# Mutating a minibinder against an ABC transporter ATP-binding protein

The target was the ATP-binding protein of an ABC transporter from Actinomycetes.

Target sequence: MINRCSLTCYDLFMQFPHAGRPALDDVSLVMPAGSVNVIVGASGSGKSTLLMCLAGLEAPTRGRVVHGDVDVYGLDDRRRAAWRLQTIGLVFQNSELVPELTLRDNIALPLELLGTGRRDALKRADHLAEILDLSESNKRRPSEVSGGQAQRAAVGRALAHRPAVVLADEPTGALDTTNRHAVIDLLDELVRAEGSTLVMVTHDEHTLPGNARIIRLADGRIVGDAS

Starting binder sequence: MSEAEREFKEALKEIEKLLDEVLEGKVPYNEELKKRARKIHERVAKVYYKKMKEENGGKLSENEKKYLDDTLRFSGMVFYLVNFMFF

A model of the two together, with the target as the first chain:
């Protein structure tokens, strides 16, 4: 049973060396289990920094990130990486697939890292490839497929281990219009089917999951929350 | 054994050592670690695809093919772990 809990941040403050102002300035959010949340804002608003803090990838200068009973930055590095591997699915703007592996092998990676046997991991990867319309491309490498196909494979990888939380950083930023809608629809479908919490950051307010909570970020601060 | 097989075994030793160092927490997580993991994986992949292309499937035993496949997958998993999970 996957532990489905709220993802919460408290008073996040993030100041990078040599930056003239903080990237995050007193950000607090509660993202309930199973919710679909989109953080919008201009370039430099702090969206990606916030997402990386929520992912356990970038320690905030101050504040806390909590998932259920887990204080993410209270864990040592090894335990935080284990939490991330188990709990988090990641989608990046430029798919970030391992280029030398097939799409199928890329999708199976998180399951194999978590100890799932190869046969079962590949069965799951094949199932996801069917949903993602990748069955004919499944055994090709990222360089042998379109950007849209690579991104759909990255979505599959993010969901392969059925994570409690999916974090997506500009998941359609490198795609043309048709592929943007396709990727967003598939991401939304898979997240809802698994009951995962989605947190997506984007500057494109026109290609969003349906019925998403919209959180507006400007200059490192929340300036709108459609609740 | 061939020069390719030697290169492959050496690269495999390097990626296993990298994984051990990462899991034991004995190396700083930084861009140099990511570059090291990338280089090792690229060496493994280069030998893998060269071997598969030149042999055209008809010359490799099932055990040899399995060994090559498993090694490429292991190398890719360590690369993924280092680049996306441990920082």
């Amino acid at each position: 049973m996957i532990n489905r809990c709220s993802l919460t941040c408290y008073d996040l403050f993030m100041q990078f060396p040599h930056a003239g102002r903080p990237a995050l300035d007193d950000v607090s959010l509660v993202m309930p289990a199973g919710s679909v949340n989109v953080i919008v804002g201009a370039s430099g608003s702090g969206k990606s920094t916030l997402l990386m803090c929520l992912a356990g990838l970038e320690a905030p200068t101050r504040g806390r990130v909590v998932h259920g009973d887990v204080d993410v930055y209270g864990l040592d590095d090894r335990r935080r990486a284990a939490w991330r591997l188990q709990t988090i699915g990641l989608v990046f703007q430029n798919s970030e697939l391992v280029p030398e592996l097939t799409l199928r092998d890329n999708i199976a990676l998180p399951l194999e890292l978590l100890g799932t046997g190869r046969r079962d991991a590949l069965k799951r990867a094949d199932h996801l490839a069917e949903i993602l319309d990748l069955s004919e491309s499944n055994k090709r490498r990222p360089s042998e497929v379109s950007g849209g196909q690579a991104q759909r494979a990255a979505v599959g990888r993010a969901l392969a281990h059925r994570p409690a939380v999916v974090l997506a950083d500009e998941p359609t930023g490198a795609l043309d219009t048709t592929n943007r809608h396709a990727v967003i629809d598939l991401l939304d479908e898979l997240v809802r089917a698994e009951g995962s919490t989605l947190v997506m950051v984007t500057h494109d307010e026109h290609t969003l999951p349906g019925n998403a909570r919209i959180i507006r970020l400007a200059d490192g601060r929340i300036v709108g929350d459609a609740s | 054994m061939s020069e390719a097989e030697r290169e492959f075994k050496e690269a495999l030793k390097e990626i296993e050592k990298l994984l051990d160092e990462v899991l034991e927490g004995k190396v700083p997580y930084n861009e140099e670690l990511k570059k090291r993991a990338r280089k090792i994986h690229e060496r493994v992949a280069k030998v893998y695809y060269k071997k598969m292309k030149e042999e055209n499937g008809g010359k490799l035993s099932e055990n040899e093919k399995k060994y090559l496949d498993d090694t490429l997958r292991f190398s890719g998993m360590v690369f993924y772990l280092v680049n996306f999970m441990f920082f």

All structures and binding outcomes described here were computed, and none was measured.

## L23→E/M77→K/Y80→L

In the starting binder, the first incumbent, the backbone of L23 hydrogen-bonded to target R78. On helix 4, M77 lay against target L109, E112 and L113, and Y80 against target L109, L113 and R157.

With all three mutated, the design underperformed in silico and was dropped. It could not be placed reliably on the target. Putting a charge beside the target's leucines while removing an aromatic ring may have spoiled a hydrophobic patch, although no single mutation could be blamed.

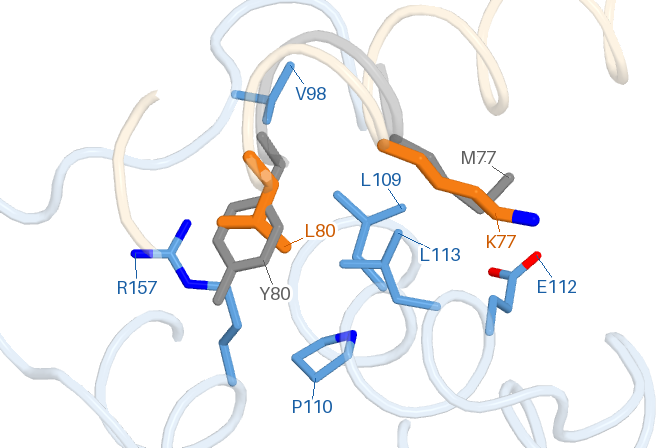
Y80→L and M77→K near target L109, E112, L113 and R157, with old side chains gray, new ones orange and target residues blue. In every panel, a dashed line is a polar contact in that particular model; some don't hold up in repeat predictions, and the text doesn't count them.

## V47→I

V47, on helix 2, had no stable contact with the target. Isoleucine there performed on a par with the incumbent in silico and was not kept. It made no lasting contact either, so the extra carbon probably had nothing to offer the interface.

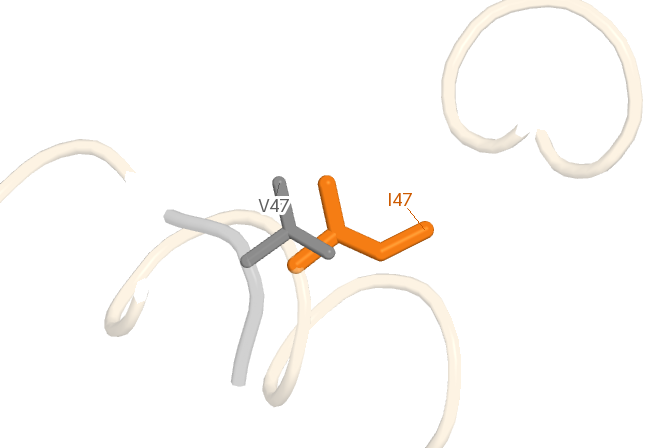
V47→I, with no target residue near enough to be drawn.

## R38→P

Proline replaced R38, a helix 2 residue with no consistent target partner in the incumbent. The computed result was about the same, and arginine stayed. P38 also lacked a partner. Proline often disrupts helices, but no penalty was evident here.

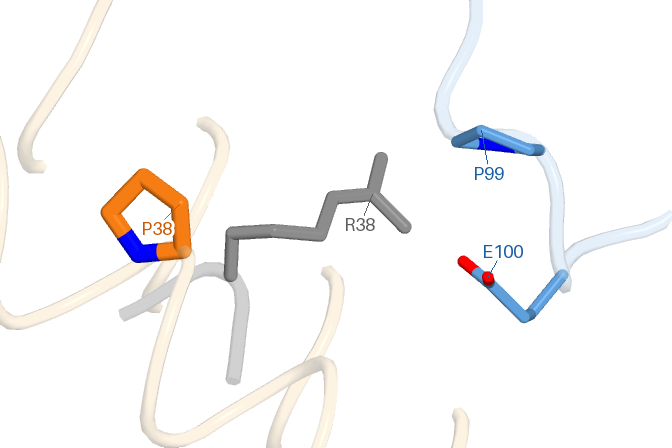
R38→P beside target P99 and E100.

## L23→D/K66→Y

L23, on helix 1, met target R78 through its backbone, while K66, on helix 4, made no steady contact. The double mutant matched the incumbent in silico without displacing it. D23 kept the backbone hydrogen bond and added a salt bridge to target R78, and Y66 remained unengaged. The ion pair may have repaid little more than the cost of shedding water.

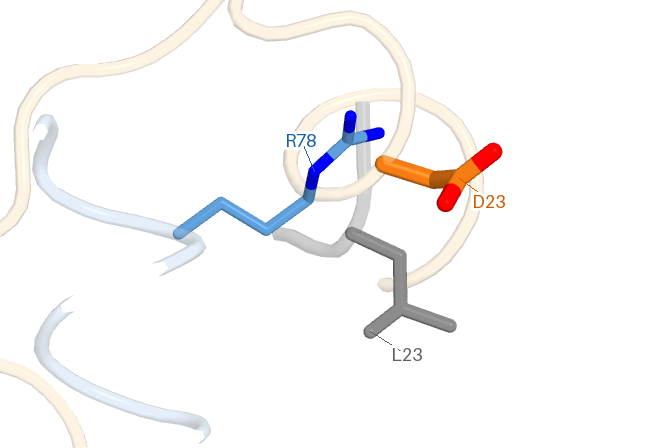
L23→D beside target R78.

## R73→Y

R73, on helix 4, formed a salt bridge with target E112 and touched target D105 and the like-charged R118. Changing it to tyrosine made little difference in silico, so the incumbent stood.

Y73 retained those neighbours, hydrogen-bonded to target E112 and reached target L101 and L109, while binder Y49 stopped packing against target E100. Broader packing and relief from repulsion plausibly offset the losses, including the salt bridge.

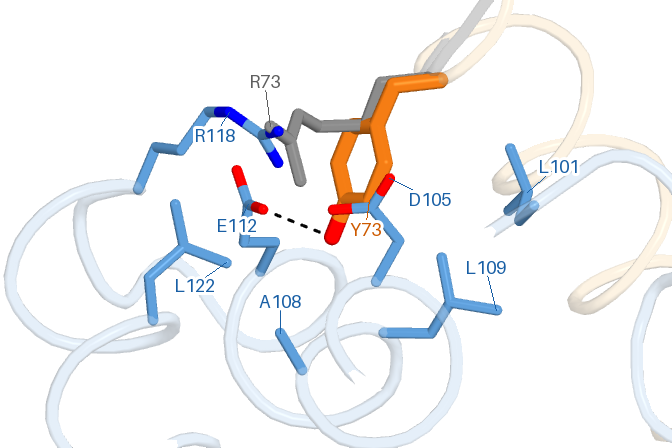
R73→Y among target L101, D105, L109, E112 and R118.

## M77→L

This design put leucine where M77 met target L109, E112 and L113. It ran level with the incumbent in silico and was set aside. L77 touched the same residues, suggesting that the site accepted another hydrophobic side chain of similar size.

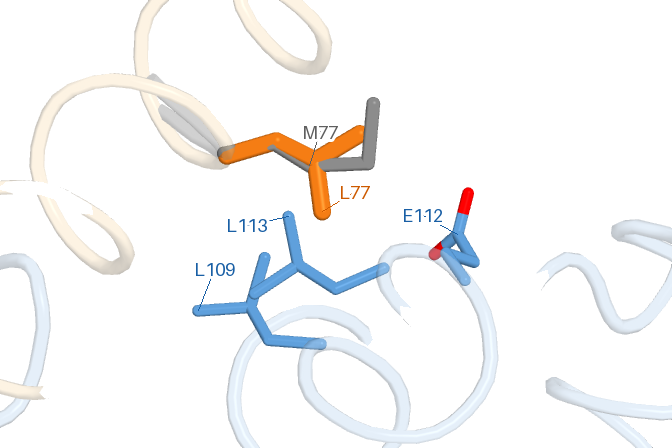
M77→L against target L109, E112 and L113.

## K66→W/F87→M

K66 had no regular partner, and the terminal F87 only grazed target L57 and R84. Mutating both brought neither a computed gain nor a loss, and the incumbent remained. W66 found no partner, whereas M87 settled against target L57, a contact apparently too modest to matter.

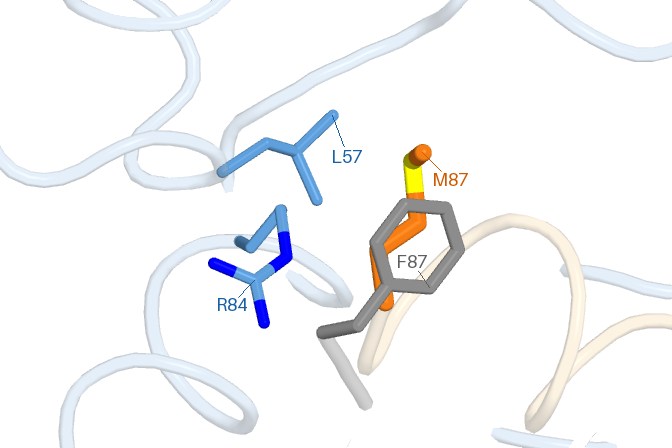
F87→M near target L57 and R84.

## F84→V/M85→E

F84, at the end of helix 4, rested on target E96. In the following loop, M85 touched target L85 and made a backbone hydrogen bond to target R84.

The design performed much like the incumbent in silico and was not adopted. V84 merely brushed target L90, F92, E96 and R157, while E85 preserved the methionine's interactions. A backbone bond needs no particular side chain, which may partly explain the tolerance.

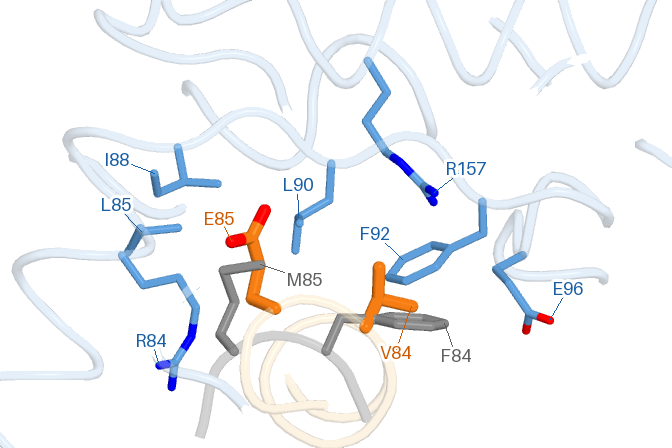
M85→E and F84→V near target R84, L85, L90, F92 and E96.

## E24→L/M77→R/Y80→E

E24 lay at the fringe of target R78, while M77 and Y80 covered target L109 and L113. In silico, this triple mutant underperformed the incumbent by a wide margin and was discarded. No dependable bound arrangement emerged. Burying charges against the leucines was the likely problem, though the mutations were not separated.

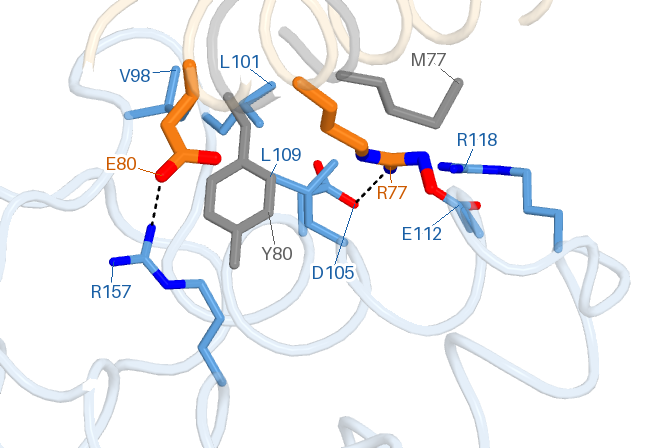
Y80→E and M77→R near target V98, L109, E112 and R157.

## F86→G

F86, in the C-terminal loop, leaned on target A81. With glycine in its place, the design outperformed the starting binder in silico and became the incumbent.

The backbone of G86 hydrogen-bonded to target R84, and binder F87 now packed against target A81 and L85. Elsewhere, binder Y49 lost its packing against target E100. Glycine's small size and conformational freedom probably let the tail lie more closely, with the neighbouring ring taking over the vacated surface.

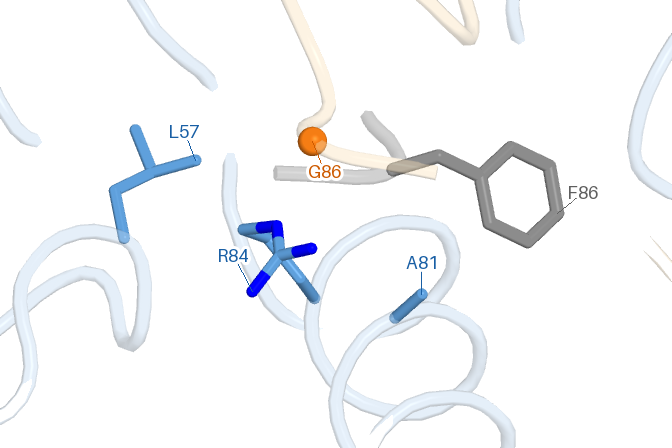
F86→G near target L57, A81 and R84.

## Y49→F/F84→Y

In the new incumbent, Y49 on helix 2 held no steady contact, and F84 lay against target F92 and E96. Exchanging their residue types gave a design that outperformed it in silico, and both mutations were carried forward.

F49 packed against target E100 and R141. Y84 kept the ring's contacts and added a hydrogen bond to target E96, whose carboxylate is a natural partner for a hydroxyl. Either change, or both, could have supplied the gain.

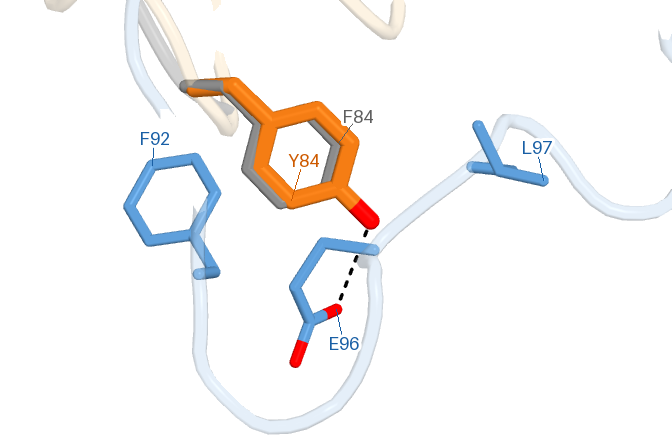
F84→Y beside target F92, E96 and L97.

## F87→Y

F87 now sat on target A81 and L85. Its tyrosine variant underperformed in silico, so phenylalanine was retained. Y87 touched the same residues, and the contacts alone did not explain the loss. Possibly the hydroxyl was poorly accommodated on this nonpolar surface.

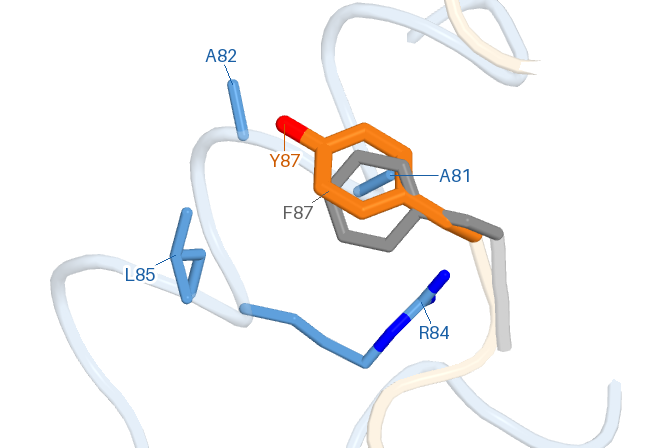
F87→Y near target A81, A82, R84 and L85.

## F49→L/G76→S

The ring of F49 contacted target E100 and R141, and G76, on helix 4, skimmed target V98 and L101. Together, these mutations underperformed the incumbent in silico, and neither was kept.

L49 had no stable contact. S76 pressed on target L101, and binder H41 lost its packing against target V98. Leucine may have lacked the ring's reach, or serine may have crowded a close approach between the proteins.

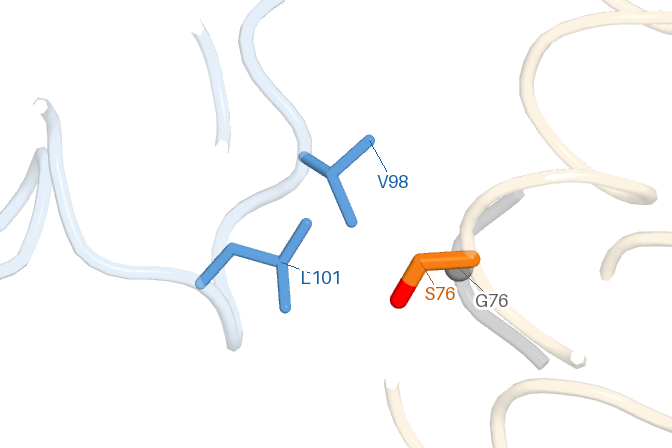
G76→S beside target V98 and L101.

## P28→E

P28 occupied a binder loop without engaging the target. Glutamate left the computed performance essentially unchanged and was not taken up. E28 was equally uninvolved, consistent with a tolerant position outside the interface.

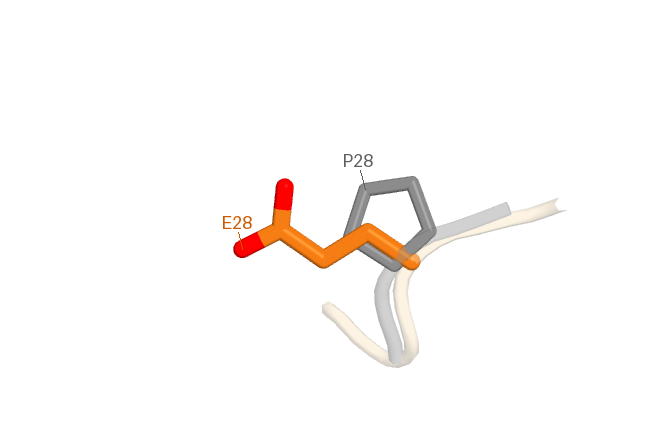
P28→E, with no target residue within drawing distance.

## L23→V/Y29→H/S75→T

L23 by now made only glancing contact with target R78. Neither Y29, in a loop, nor S75, on helix 4, had a steady target partner. The combination outperformed the incumbent in silico and replaced it.

V23 still only grazed target R78, and H29 and T75 remained unengaged, so the contacts offered no explanation. An effect on the binder's own fold was possible, but could not be assigned to any one mutation.

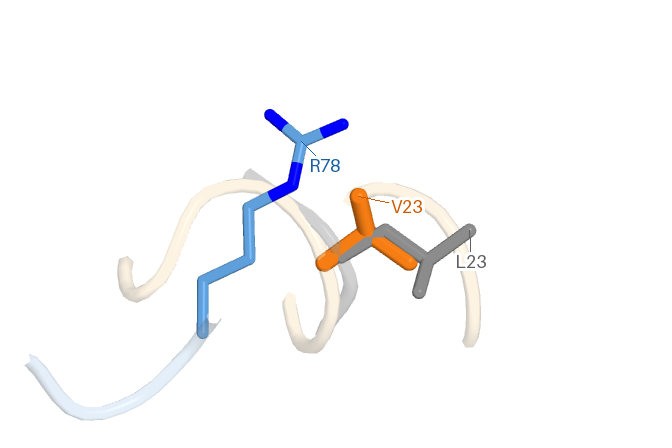
L23→V near target R78.

## E24→K

This mutation reversed the charge of E24, which had no persistent target contact. The design tied with the incumbent in silico, and glutamate stayed. K24 gained no partner. Binder F87 lost its packing against target L85, apparently at little cost.

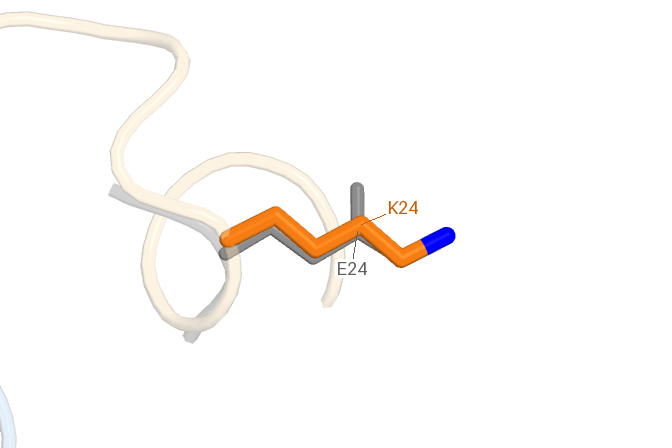
E24→K, with no target residue close enough to appear.

## K35→E/M77→R

K35, on helix 2, lacked a regular partner, whereas M77 lay across target L109, E112 and L113. The resulting design underperformed in silico and was rejected.

E35 made no steady contact. R77 still touched the target leucines, but lost contact with target E112 instead of forming a salt bridge. A charge on a hydrophobic patch was the likelier cause, in keeping with the tolerance of leucine and the setbacks in earlier designs charged at this position. None of those charged substitutions, however, was tested alone.

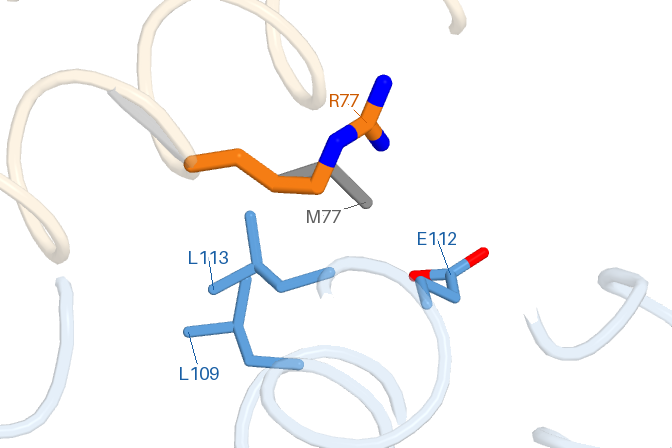
M77→R against target L109, E112 and L113.

## R38→Y/H41→R/G76→I

In this incumbent, R38 touched target P99 and formed a salt bridge with target E100. H41, also on helix 2, packed against target V98 and E100 and hydrogen-bonded to the latter. G76 lightly touched target V98 and L101. Replacing all three produced a design that underperformed heavily in silico, leaving the incumbent in place.

Y38 disengaged, R41 formed a salt bridge with target E100, and I76 packed against target V98 and L101. The backbone of binder V23 gained a hydrogen bond to target R78. However, binder L72, M77 and F79 lost their packing against target L101, L109 and V98, respectively. Isoleucine may have wedged helix 4 away, echoing the serine design, although the helix 2 mutations could also have contributed.

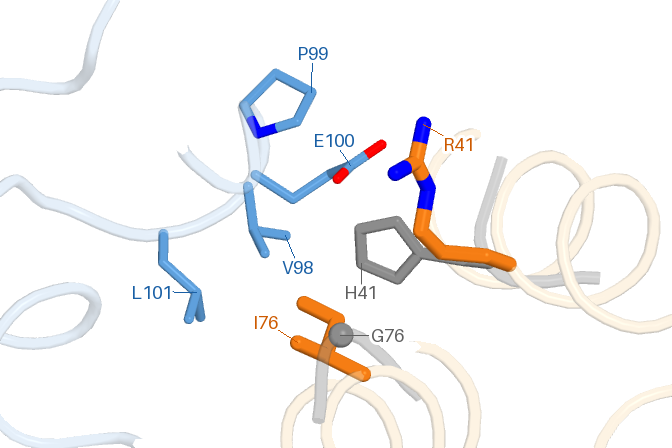
H41→R and G76→I near target V98, P99, E100 and L101.

## The final design

The best design carried L23→V/Y29→H/Y49→F/S75→T/F84→Y/F86→G. It far outperformed the starting binder in silico, and its interface was predicted with confidence.

Final binder sequence: MSEAEREFKEALKEIEKLLDEVVEGKVPHNEELKKRARKIHERVAKVYFKKMKEENGGKLSENEKKYLDDTLRFTGMVFYLVNYMGF

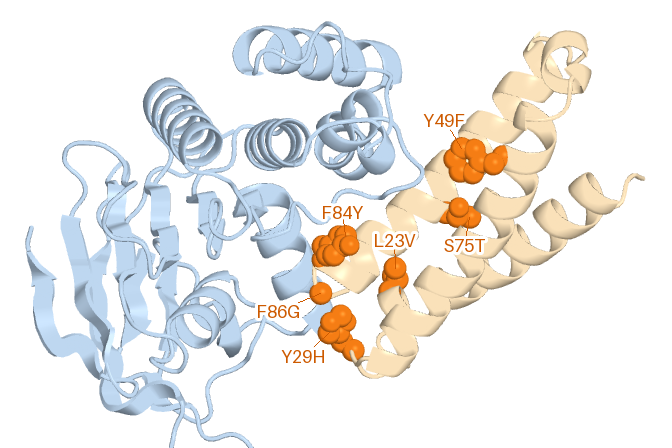
The whole final complex, with the target pale blue, the binder pale orange and side chains that differ from the start as orange spheres.

## What this target wants from a binder

The predictions favored a hydrophobic face on helix 4, with binder M77, Y80 and L81 covering the target's L109/L113 patch, and binder L72 and F79 meeting target L101 and V98. Methionine or leucine served at position 77, and arginine or tyrosine at 73, opposite target E112. Glycine appeared preferable at 76.

Around target E100, the favored design used binder R38 for a salt bridge, H41 for a hydrogen bond, and A45 and F49 for packing. Phenylalanine at 49 was favored jointly with tyrosine at 84, which hydrogen-bonded to target E96. In the tail, the models preferred glycine at 86 and phenylalanine at 87, with the backbone of residues 85 and 86 bonding to target R84.

The predictions argued against tyrosine at 87 and, from combined mutations only, against charge at 77, loss of the ring at 80 or 49, and added bulk at 76. Extra contacts alone did not ensure better predicted binding, particularly when existing packing was lost in exchange.